The binder covered a helical surface of an HTH marR-type domain-containing protein from Pasteurellaceae, where a few nonpolar side chains lay among glutamines and charged residues. The binder, a 66-residue minibinder, met this surface with its first strand, a loop and a helix. All structures and binding effects described here were inferred by computation, and none was observed experimentally.

Target sequence: MNNQNPPQYLIWQLKNLTLNLNKALDQRLQQEGLTLSQARVMLLLFAENGQSQSRLLKQLQIESSSMTKIIDLLERKHLVIRKDNPRDARRKNIFLTKQGQHKEAFIRQLLQQFEADWLSPLSSAEIRQLQDLLQKIQPEPN

Starting binder: MLTTEFNFPGFRVRVEMSGPDGKIEAKLTISPTDEPGDFTPEEIRQYAREAFAFTYREYVRRYLRR

The predicted pose of the binder on its target:
Amino acid sequence: MNNQNPPQYLIWQLKNLTLNLNKALDQRLQQEGLTLSQARVMLLLFAENGQSQSRLLKQLQIESSSMTKIIDLLERKHLVIRKDNPRDARRKNIFLTKQGQHKEAFIRQLLQQFEADWLSPLSSAEIRQLQDLLQKIQPEPN
Amino acid sequence: MLTTEFNFPGFRVRVEMSGPDGKIEAKLTISPTDEPGDFTPEEIRQYAREAFAFTYREYVRRYLRR
Repeated sequence: MNNQNPPQYLIWQLKNLTLNLNKALDQRLQQEGLTLSQARVMLLLFAENGQSQSRLLKQLQIESSSMTKIIDLLERKHLVIRKDNPRDARRKNIFLTKQGQHKEAFIRQLLQQFEADWLSPLSSAEIRQLQDLLQKIQPEPN
Repeated sequence: MLTTEFNFPGFRVRVEMSGPDGKIEAKLTISPTDEPGDFTPEEIRQYAREAFAFTYREYVRRYLRR
């Protein structure tokens, strides 16, 4: 059995897995014209269109300057627009364009294909068990 | 065989692909859905072409480049 230099603790195994998955997913999304960060913002807008930048920022837990750059890039790609907040014209809310709305089907299909490929070594029962185990080990569930 | 399904407001595009390099068979189906949508016939055709192109790239990556 070749176990030379495995991570000893599950926390490092999970960290490395997440980093590898994020890199692979980002590379796949770039072939479709998006970064992972851009896709994450768009997914939040698919769930709730017209959110403020601050509301998006809280959900992604990233730096404010990074969010501004992501939104600028999405706007340059004509996938989102900024509109005045109805309660405060000095604040802007972020809306999907029609082109941005069209992207939802492609982003969701890409995620489904990526996940199916990644999880293909597992049976349906094993996938359900994995989901249950991950839920059981959540530290401080919200 | 690879099957993809793209759900847009008002319609669905399903693409099925199979077969080896040089003999790829593909079926594209566009179906209306119960959800309201405002895409023009030209947009529906464009998105179906994009769905086909997406599925082809996935098919090549998964089954033909290995």

Each round mutated the parent sequence, meaning the best design so far, and was compared with it.

## Round 1: positions 47, 51 and 54

Y to W at position 47, A to F at position 51 and F to Q at position 54 were together predicted to bind far worse. In the parent's helix, Y47 lay against target H102, A51 grazed target F106, and F54 packed on target E32, F106, Q109 and L110. The variant could not be placed reliably. Crowding at 51 or loss of the ring at 54 may have contributed.

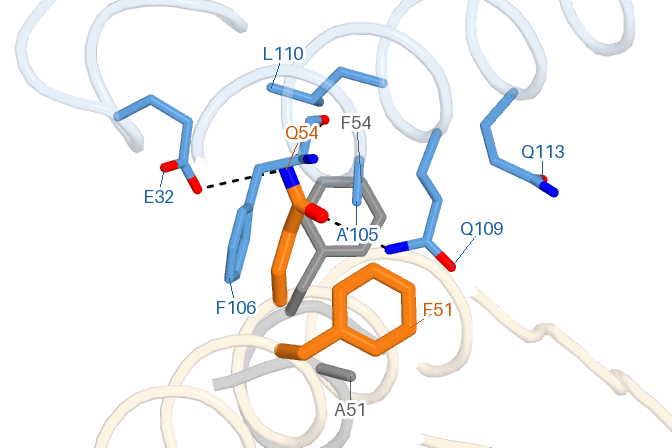
F to Q at position 54 and A to F at position 51 near target E32, F106, Q109 and L110, with old side chains gray, new ones orange and target residues blue. Only one of the repeated predictions is pictured each time, with dashes for its possible hydrogen bonds; only those that persist from model to model count as bonds in the text.

## Round 2: position 6

Changing F to G at position 6 gave a design predicted to bind worse. From the first strand, F6 had rested on target A105, F106 and Q109, and without it the binding geometry was uncertain. Glycine offers no side chain to cover that patch and also tends to loosen strands.

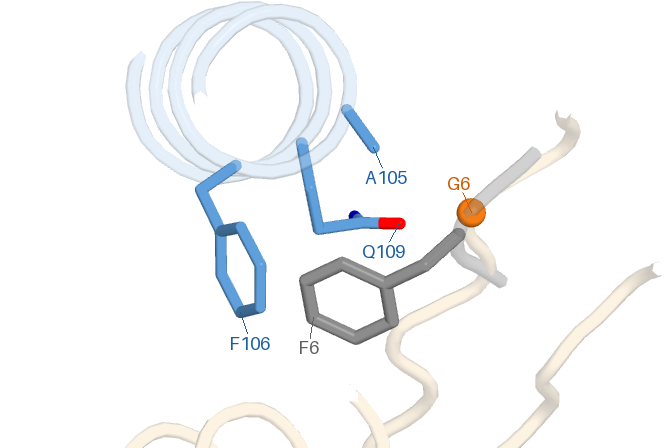
F to G at position 6, laid onto the parent's pose beside target A105, F106 and Q109.

## Round 3: positions 31, 50 and 54

The combination of S to D at position 31, E to D at position 50 and F to Y at position 54 was predicted to bind worse. Binder S31, on the third strand, had no lasting target contact, while E50 hydrogen-bonded to target H102 and touched target F106. No dependable complex emerged, so the shorter reach at 50 and the added hydroxyl at 54 remained only possible causes.

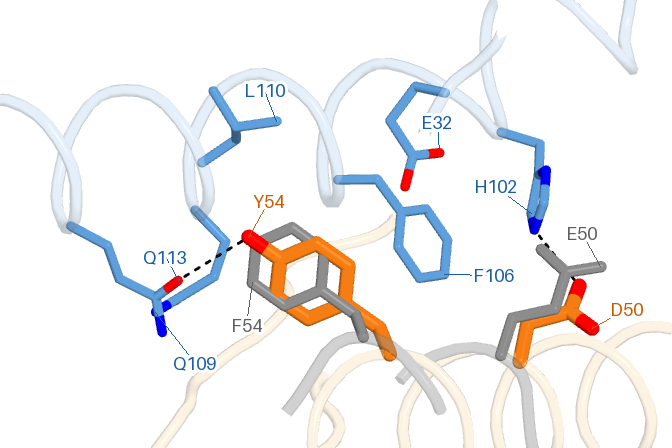
F to Y at position 54 and E to D at position 50 near target E32, H102, F106, Q109 and L110.

## Round 4: position 58

With E to P at position 58, the design was predicted to bind worse. Binder E58 had formed a salt bridge with target R28, and the variant had no trustworthy pose. Proline removes the charge and cannot donate a backbone hydrogen bond, so it probably distorted the helix.

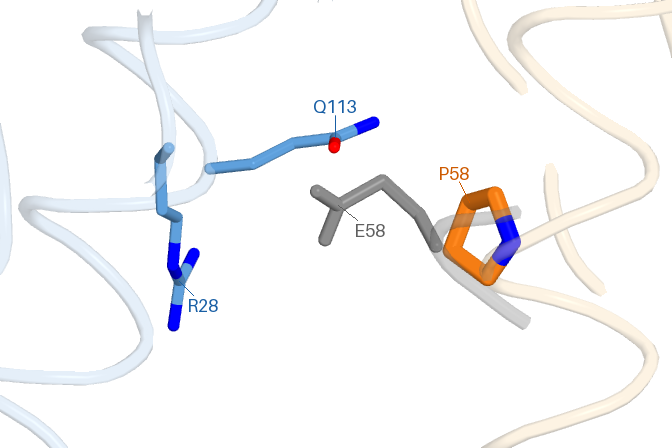
E to P at position 58 beside target R28 and Q113.

## Round 5: positions 50, 51 and 57

A variant carrying E to V at position 50, A to L at position 51 and R to P at position 57 was predicted to bind far worse. Its placement was unresolved. The mutations removed the groups that bonded to target H102 and E32, added bulk beside target F106 and put proline in the helix, and their effects could not be separated.

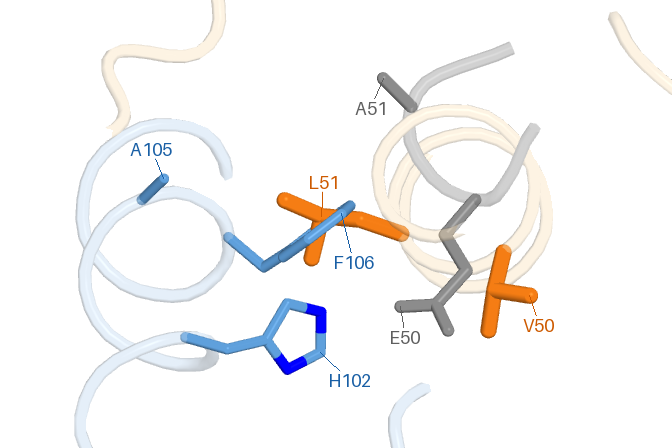
E to V at position 50 and A to L at position 51, laid onto the parent's pose near target H102, A105 and F106.

## Round 6: position 2

L to F at position 2 left predicted binding about the same. On the first strand, L2 had only brushed target Q113, whereas F2 packed against it. Binder R61 meanwhile lost its packing on target R28, perhaps offsetting the gain. The starting design remained the parent sequence.

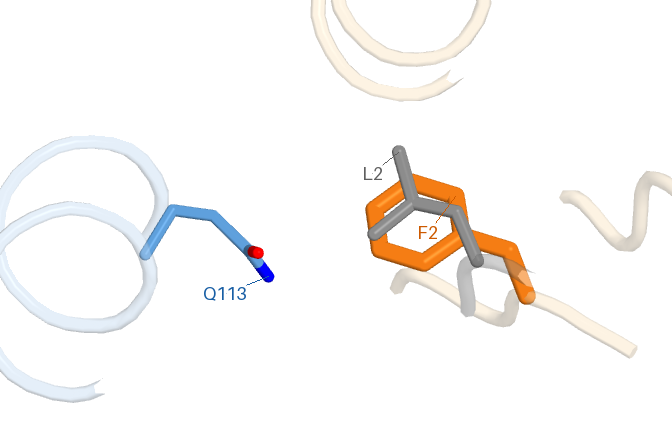
L to F at position 2 beside target Q113.

## Round 7: position 58

The mutation E to Q at position 58 was predicted to bind better and became the parent sequence. In place of the salt bridge with target R28, Q58 hydrogen-bonded to target R28 and D117 and packed on target Q113, although binder R61 lost its salt bridge with D117. An amide can both donate and accept hydrogen bonds, which plausibly suited a spot between opposite charges better than an acid did.

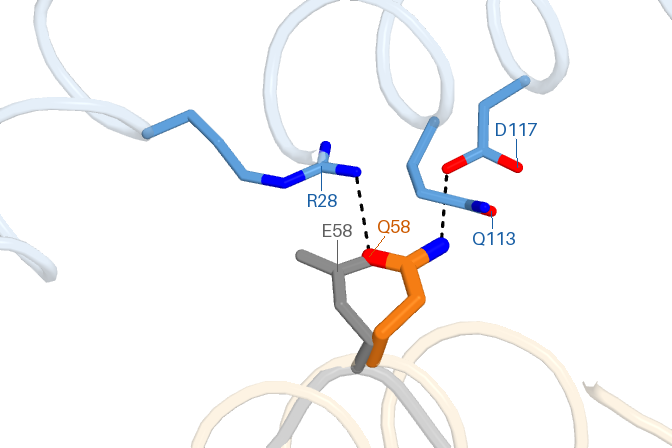
E to Q at position 58 among target R28, Q113 and D117.

## Round 8: positions 7, 47 and 62

Together, N to Y at position 7, Y to W at position 47 and R to K at position 62 were predicted to bind worse. Binder position 7 still only grazed target A105. W47 kept its packing on target H102, added a hydrogen bond to it and reached target K98. K62 preserved the arginine's salt bridge with target D117 but not its hydrogen bond to target Q113, and binder Q58 lost its bond to D117. These losses may have outweighed the tryptophan's gains.

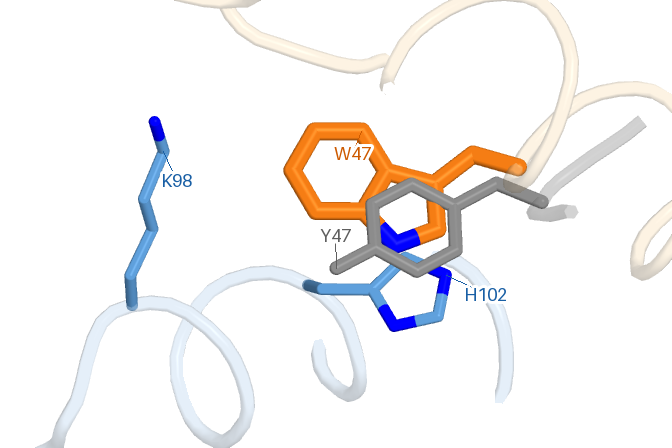
Y to W at position 47 beside target K98 and H102.

## Round 9: position 2

On the parent sequence containing Q58, L to F at position 2 was predicted to bind worse. F2 again packed on target Q113, and binder E43 gained packing on target K98, but binder Q58 lost its contacts with target Q113 and D117. The ring may have competed with Q58 for space, which would explain why a previously neutral mutation now carried a cost.

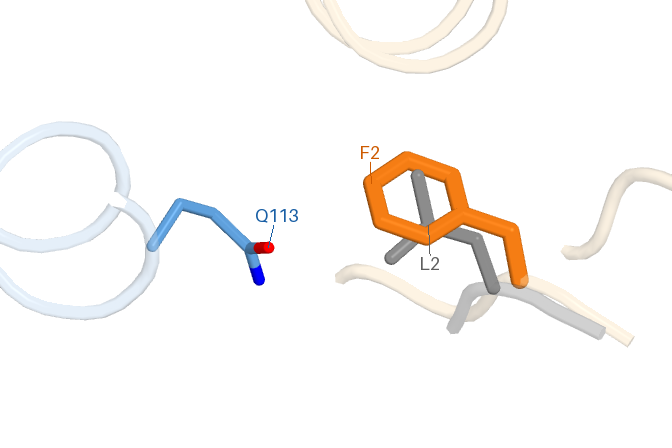
L to F at position 2 next to target Q113.

## Round 10: position 6

Replacing F with A at position 6 produced a design predicted to bind far worse. As with glycine, no convincing pose was found. Alanine is less flexible than glycine, so the likely shared cause was loss of the ring that covered target A105, F106 and Q109.

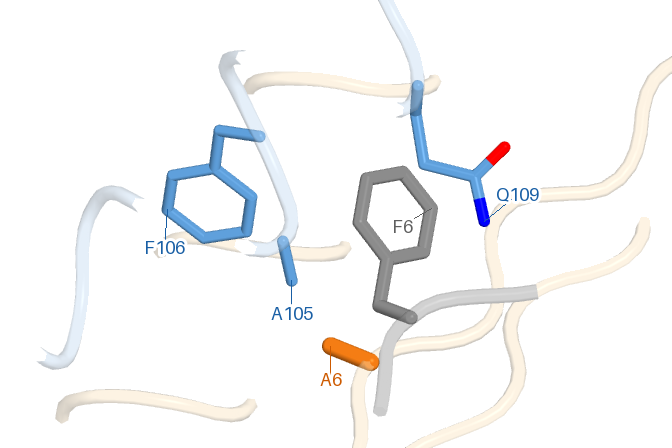
F to A at position 6 beside target A105, F106 and Q109.

## Round 11: position 59

Predicted binding was essentially unchanged by Y to F at position 59. Neither residue at this helix position made a persistent target contact, so the hydroxyl apparently added little to the interface. The mutation was not kept.

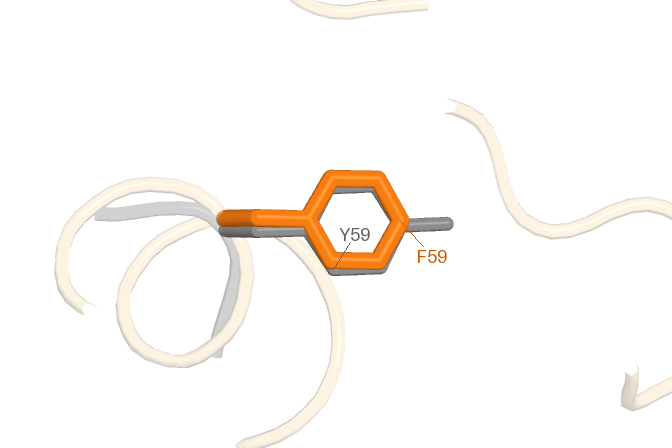
Y to F at position 59, with no target residue close enough to be drawn.

## Round 12: position 5

E to S at position 5 was predicted to bind about as well as the parent sequence and was not retained. Both strand residues hydrogen-bonded to target Q109 through the backbone, which probably made the side chain matter little.

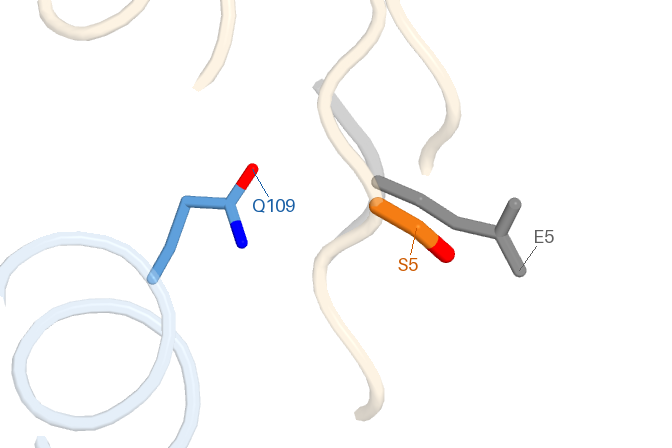
E to S at position 5 beside target Q109.

## Round 13: position 43

The design with E to D at position 43 was predicted to bind much as before. The shorter acid on the helix still formed a salt bridge with target K98, whose long, flexible side chain could presumably adjust. The parent sequence kept E43.

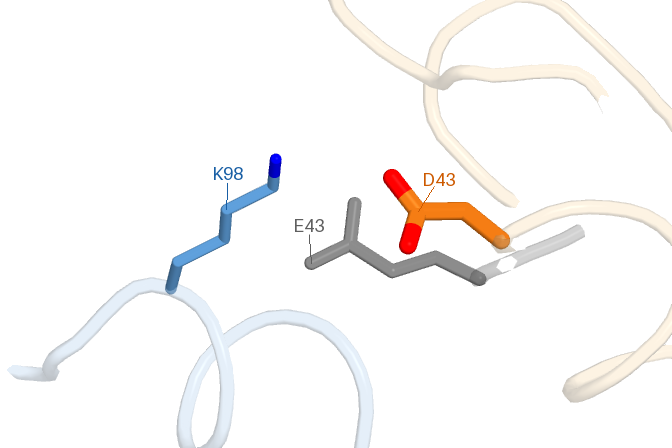
E to D at position 43 beside target K98.

## Round 14: positions 2, 39 and 54

L to I at position 2, F to Y at position 39 and F to L at position 54 were jointly predicted to bind worse. I2 lost the faint contact with target Q113, and Y39, in the loop, packed on target K98 as F39 had. L54 still touched target E32 but no longer Q109 or L110. Binder Q58 gained a hydrogen bond to target Q109, but bonds from binder E5, Q58 and R62 to target Q109, D117 and Q113, respectively, disappeared. The smaller residue at 54 may have let the interface shift.

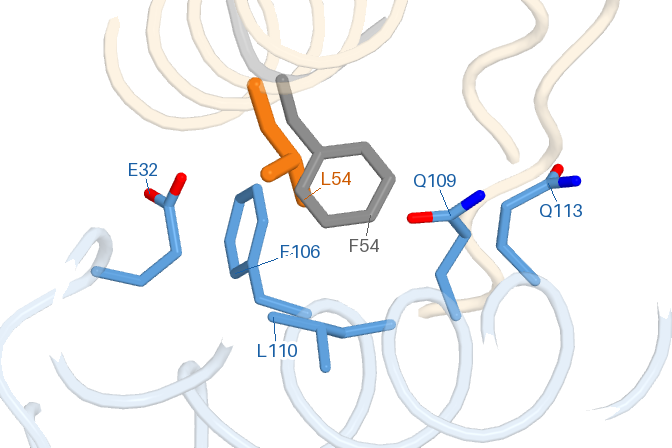
F to L at position 54 among target E32, F106, Q109, L110 and Q113.

## Round 15: position 62

After R to I at position 62, the binder was predicted to bind worse. R62 had hydrogen-bonded to target Q113 and paired with target D117, whereas I62 held no lasting contact. Binder Q58 also lost its bond to D117, as it had in the variant with K62, suggesting that arginine helped organize this polar cluster.

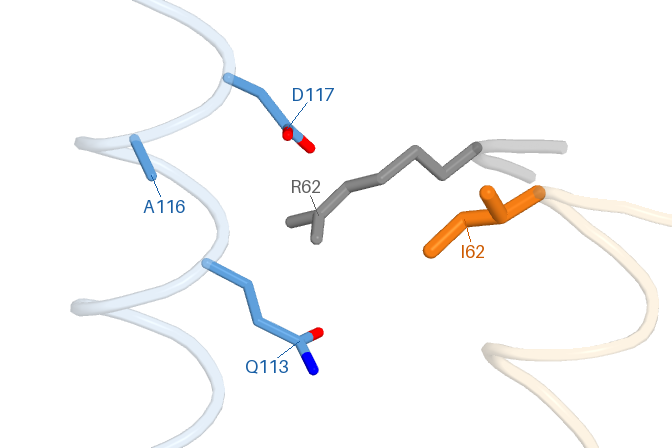
R to I at position 62 near target Q113, A116 and D117.

## Round 16: positions 39, 50 and 57

F to D at position 39, E to K at position 50 and R to H at position 57 made a design predicted to bind far better, and all three entered the parent sequence. Where F39 had only packed on target K98, D39 formed a salt bridge with it and both hydrogen-bonded to and packed on target H102. K50 still touched target F106 but lacked the bond to H102, and H57 gave up the salt bridge with target E32.

Elsewhere, binder P9 gained packing on target H102 and binder Y47 on target F106, while binder F54 left target E32. An acid facing lysine and histidine was a plausible source of the improvement, but no variant isolated it.

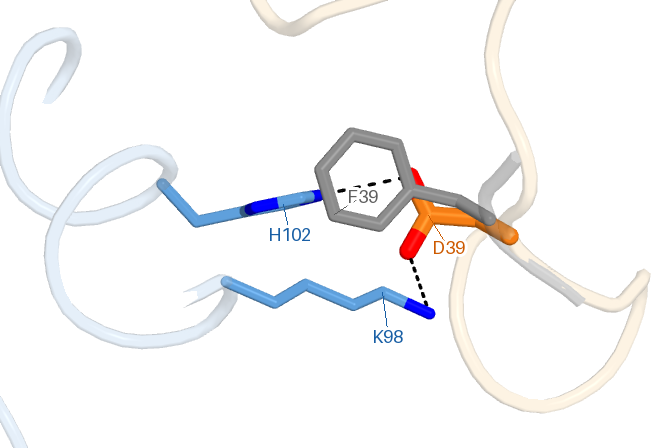
F to D at position 39 beside target K98 and H102.

## Round 17: position 4

Substituting T to L at position 4 yielded a design predicted to bind better, and it became the parent sequence. T4, on the first strand, had packed on target Q109 alone, while L4 also reached target Q113. The longer nonpolar side chain probably covered more of the glutamines' methylene groups.

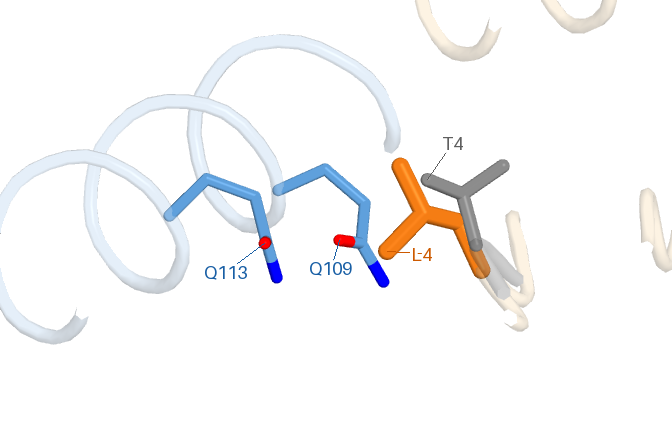
T to L at position 4 beside target Q109 and Q113.

## Round 18: positions 38, 39 and 58

With D to L at position 38, D to L at position 39 and Q to N at position 58, the variant was predicted to bind far worse. Both loop salt bridges to target K98 vanished, along with hydrogen bonds to target K98 and H102. L38 hardly reached K98, though L39 packed on both residues. The shorter N58 kept its contact with target Q113 but lost the bond to target D117. Binder R61 paired with D117 and stopped packing on target R28. Nonpolar contact apparently could not replace the lost polar interactions.

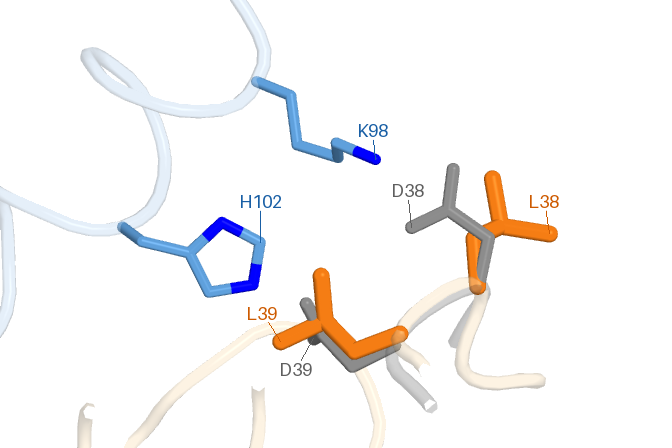
D to L at position 39 and D to L at position 38 beside target K98 and H102.

## What the predictions favored

The best design came from round 17 and carried L4, D39, K50, H57 and Q58. It had a confidently modelled interface and was predicted to bind far better than the starting binder.

Final binder: MLTLEFNFPGFRVRVEMSGPDGKIEAKLTISPTDEPGDDTPEEIRQYARKAFAFTYHQYVRRYLRR

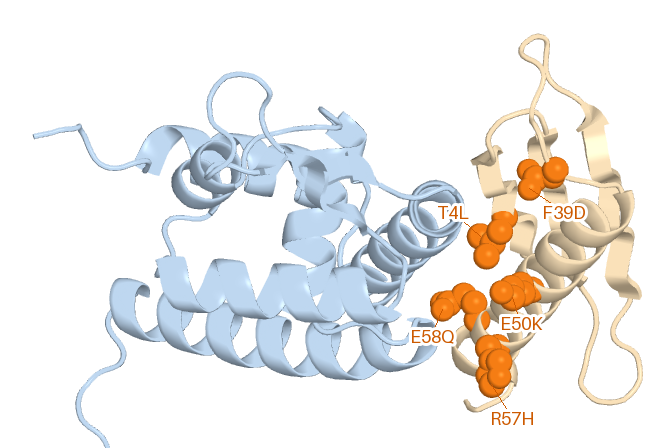
The whole final complex, with the target pale blue, the binder pale orange and side chains that differ from the start as orange spheres.

In the middle of the site, the predictions favored large nonpolar side chains. Binder F6, F8 and Y47 covered the patch around target H102, A105 and F106, binder F54 lay on target Q109 and L110, and binder L4 spanned target Q109 and Q113. The evidence was most direct for F6 and L4, since position 54 changed only in combinations.

At one end, the predictions favored acids at binder positions 38, 39 and 43 around target K98, with either E or D serving at 43. At the other, they favored a neutral amide, Q58, and an arginine, R62, to engage target Q113 and D117.

They disfavored a small residue at binder position 6, proline in the helix, isoleucine at 62 and phenylalanine at 2 alongside Q58. Leucines replacing the loop acids also looked unfavorable, though they were tested only together with another mutation.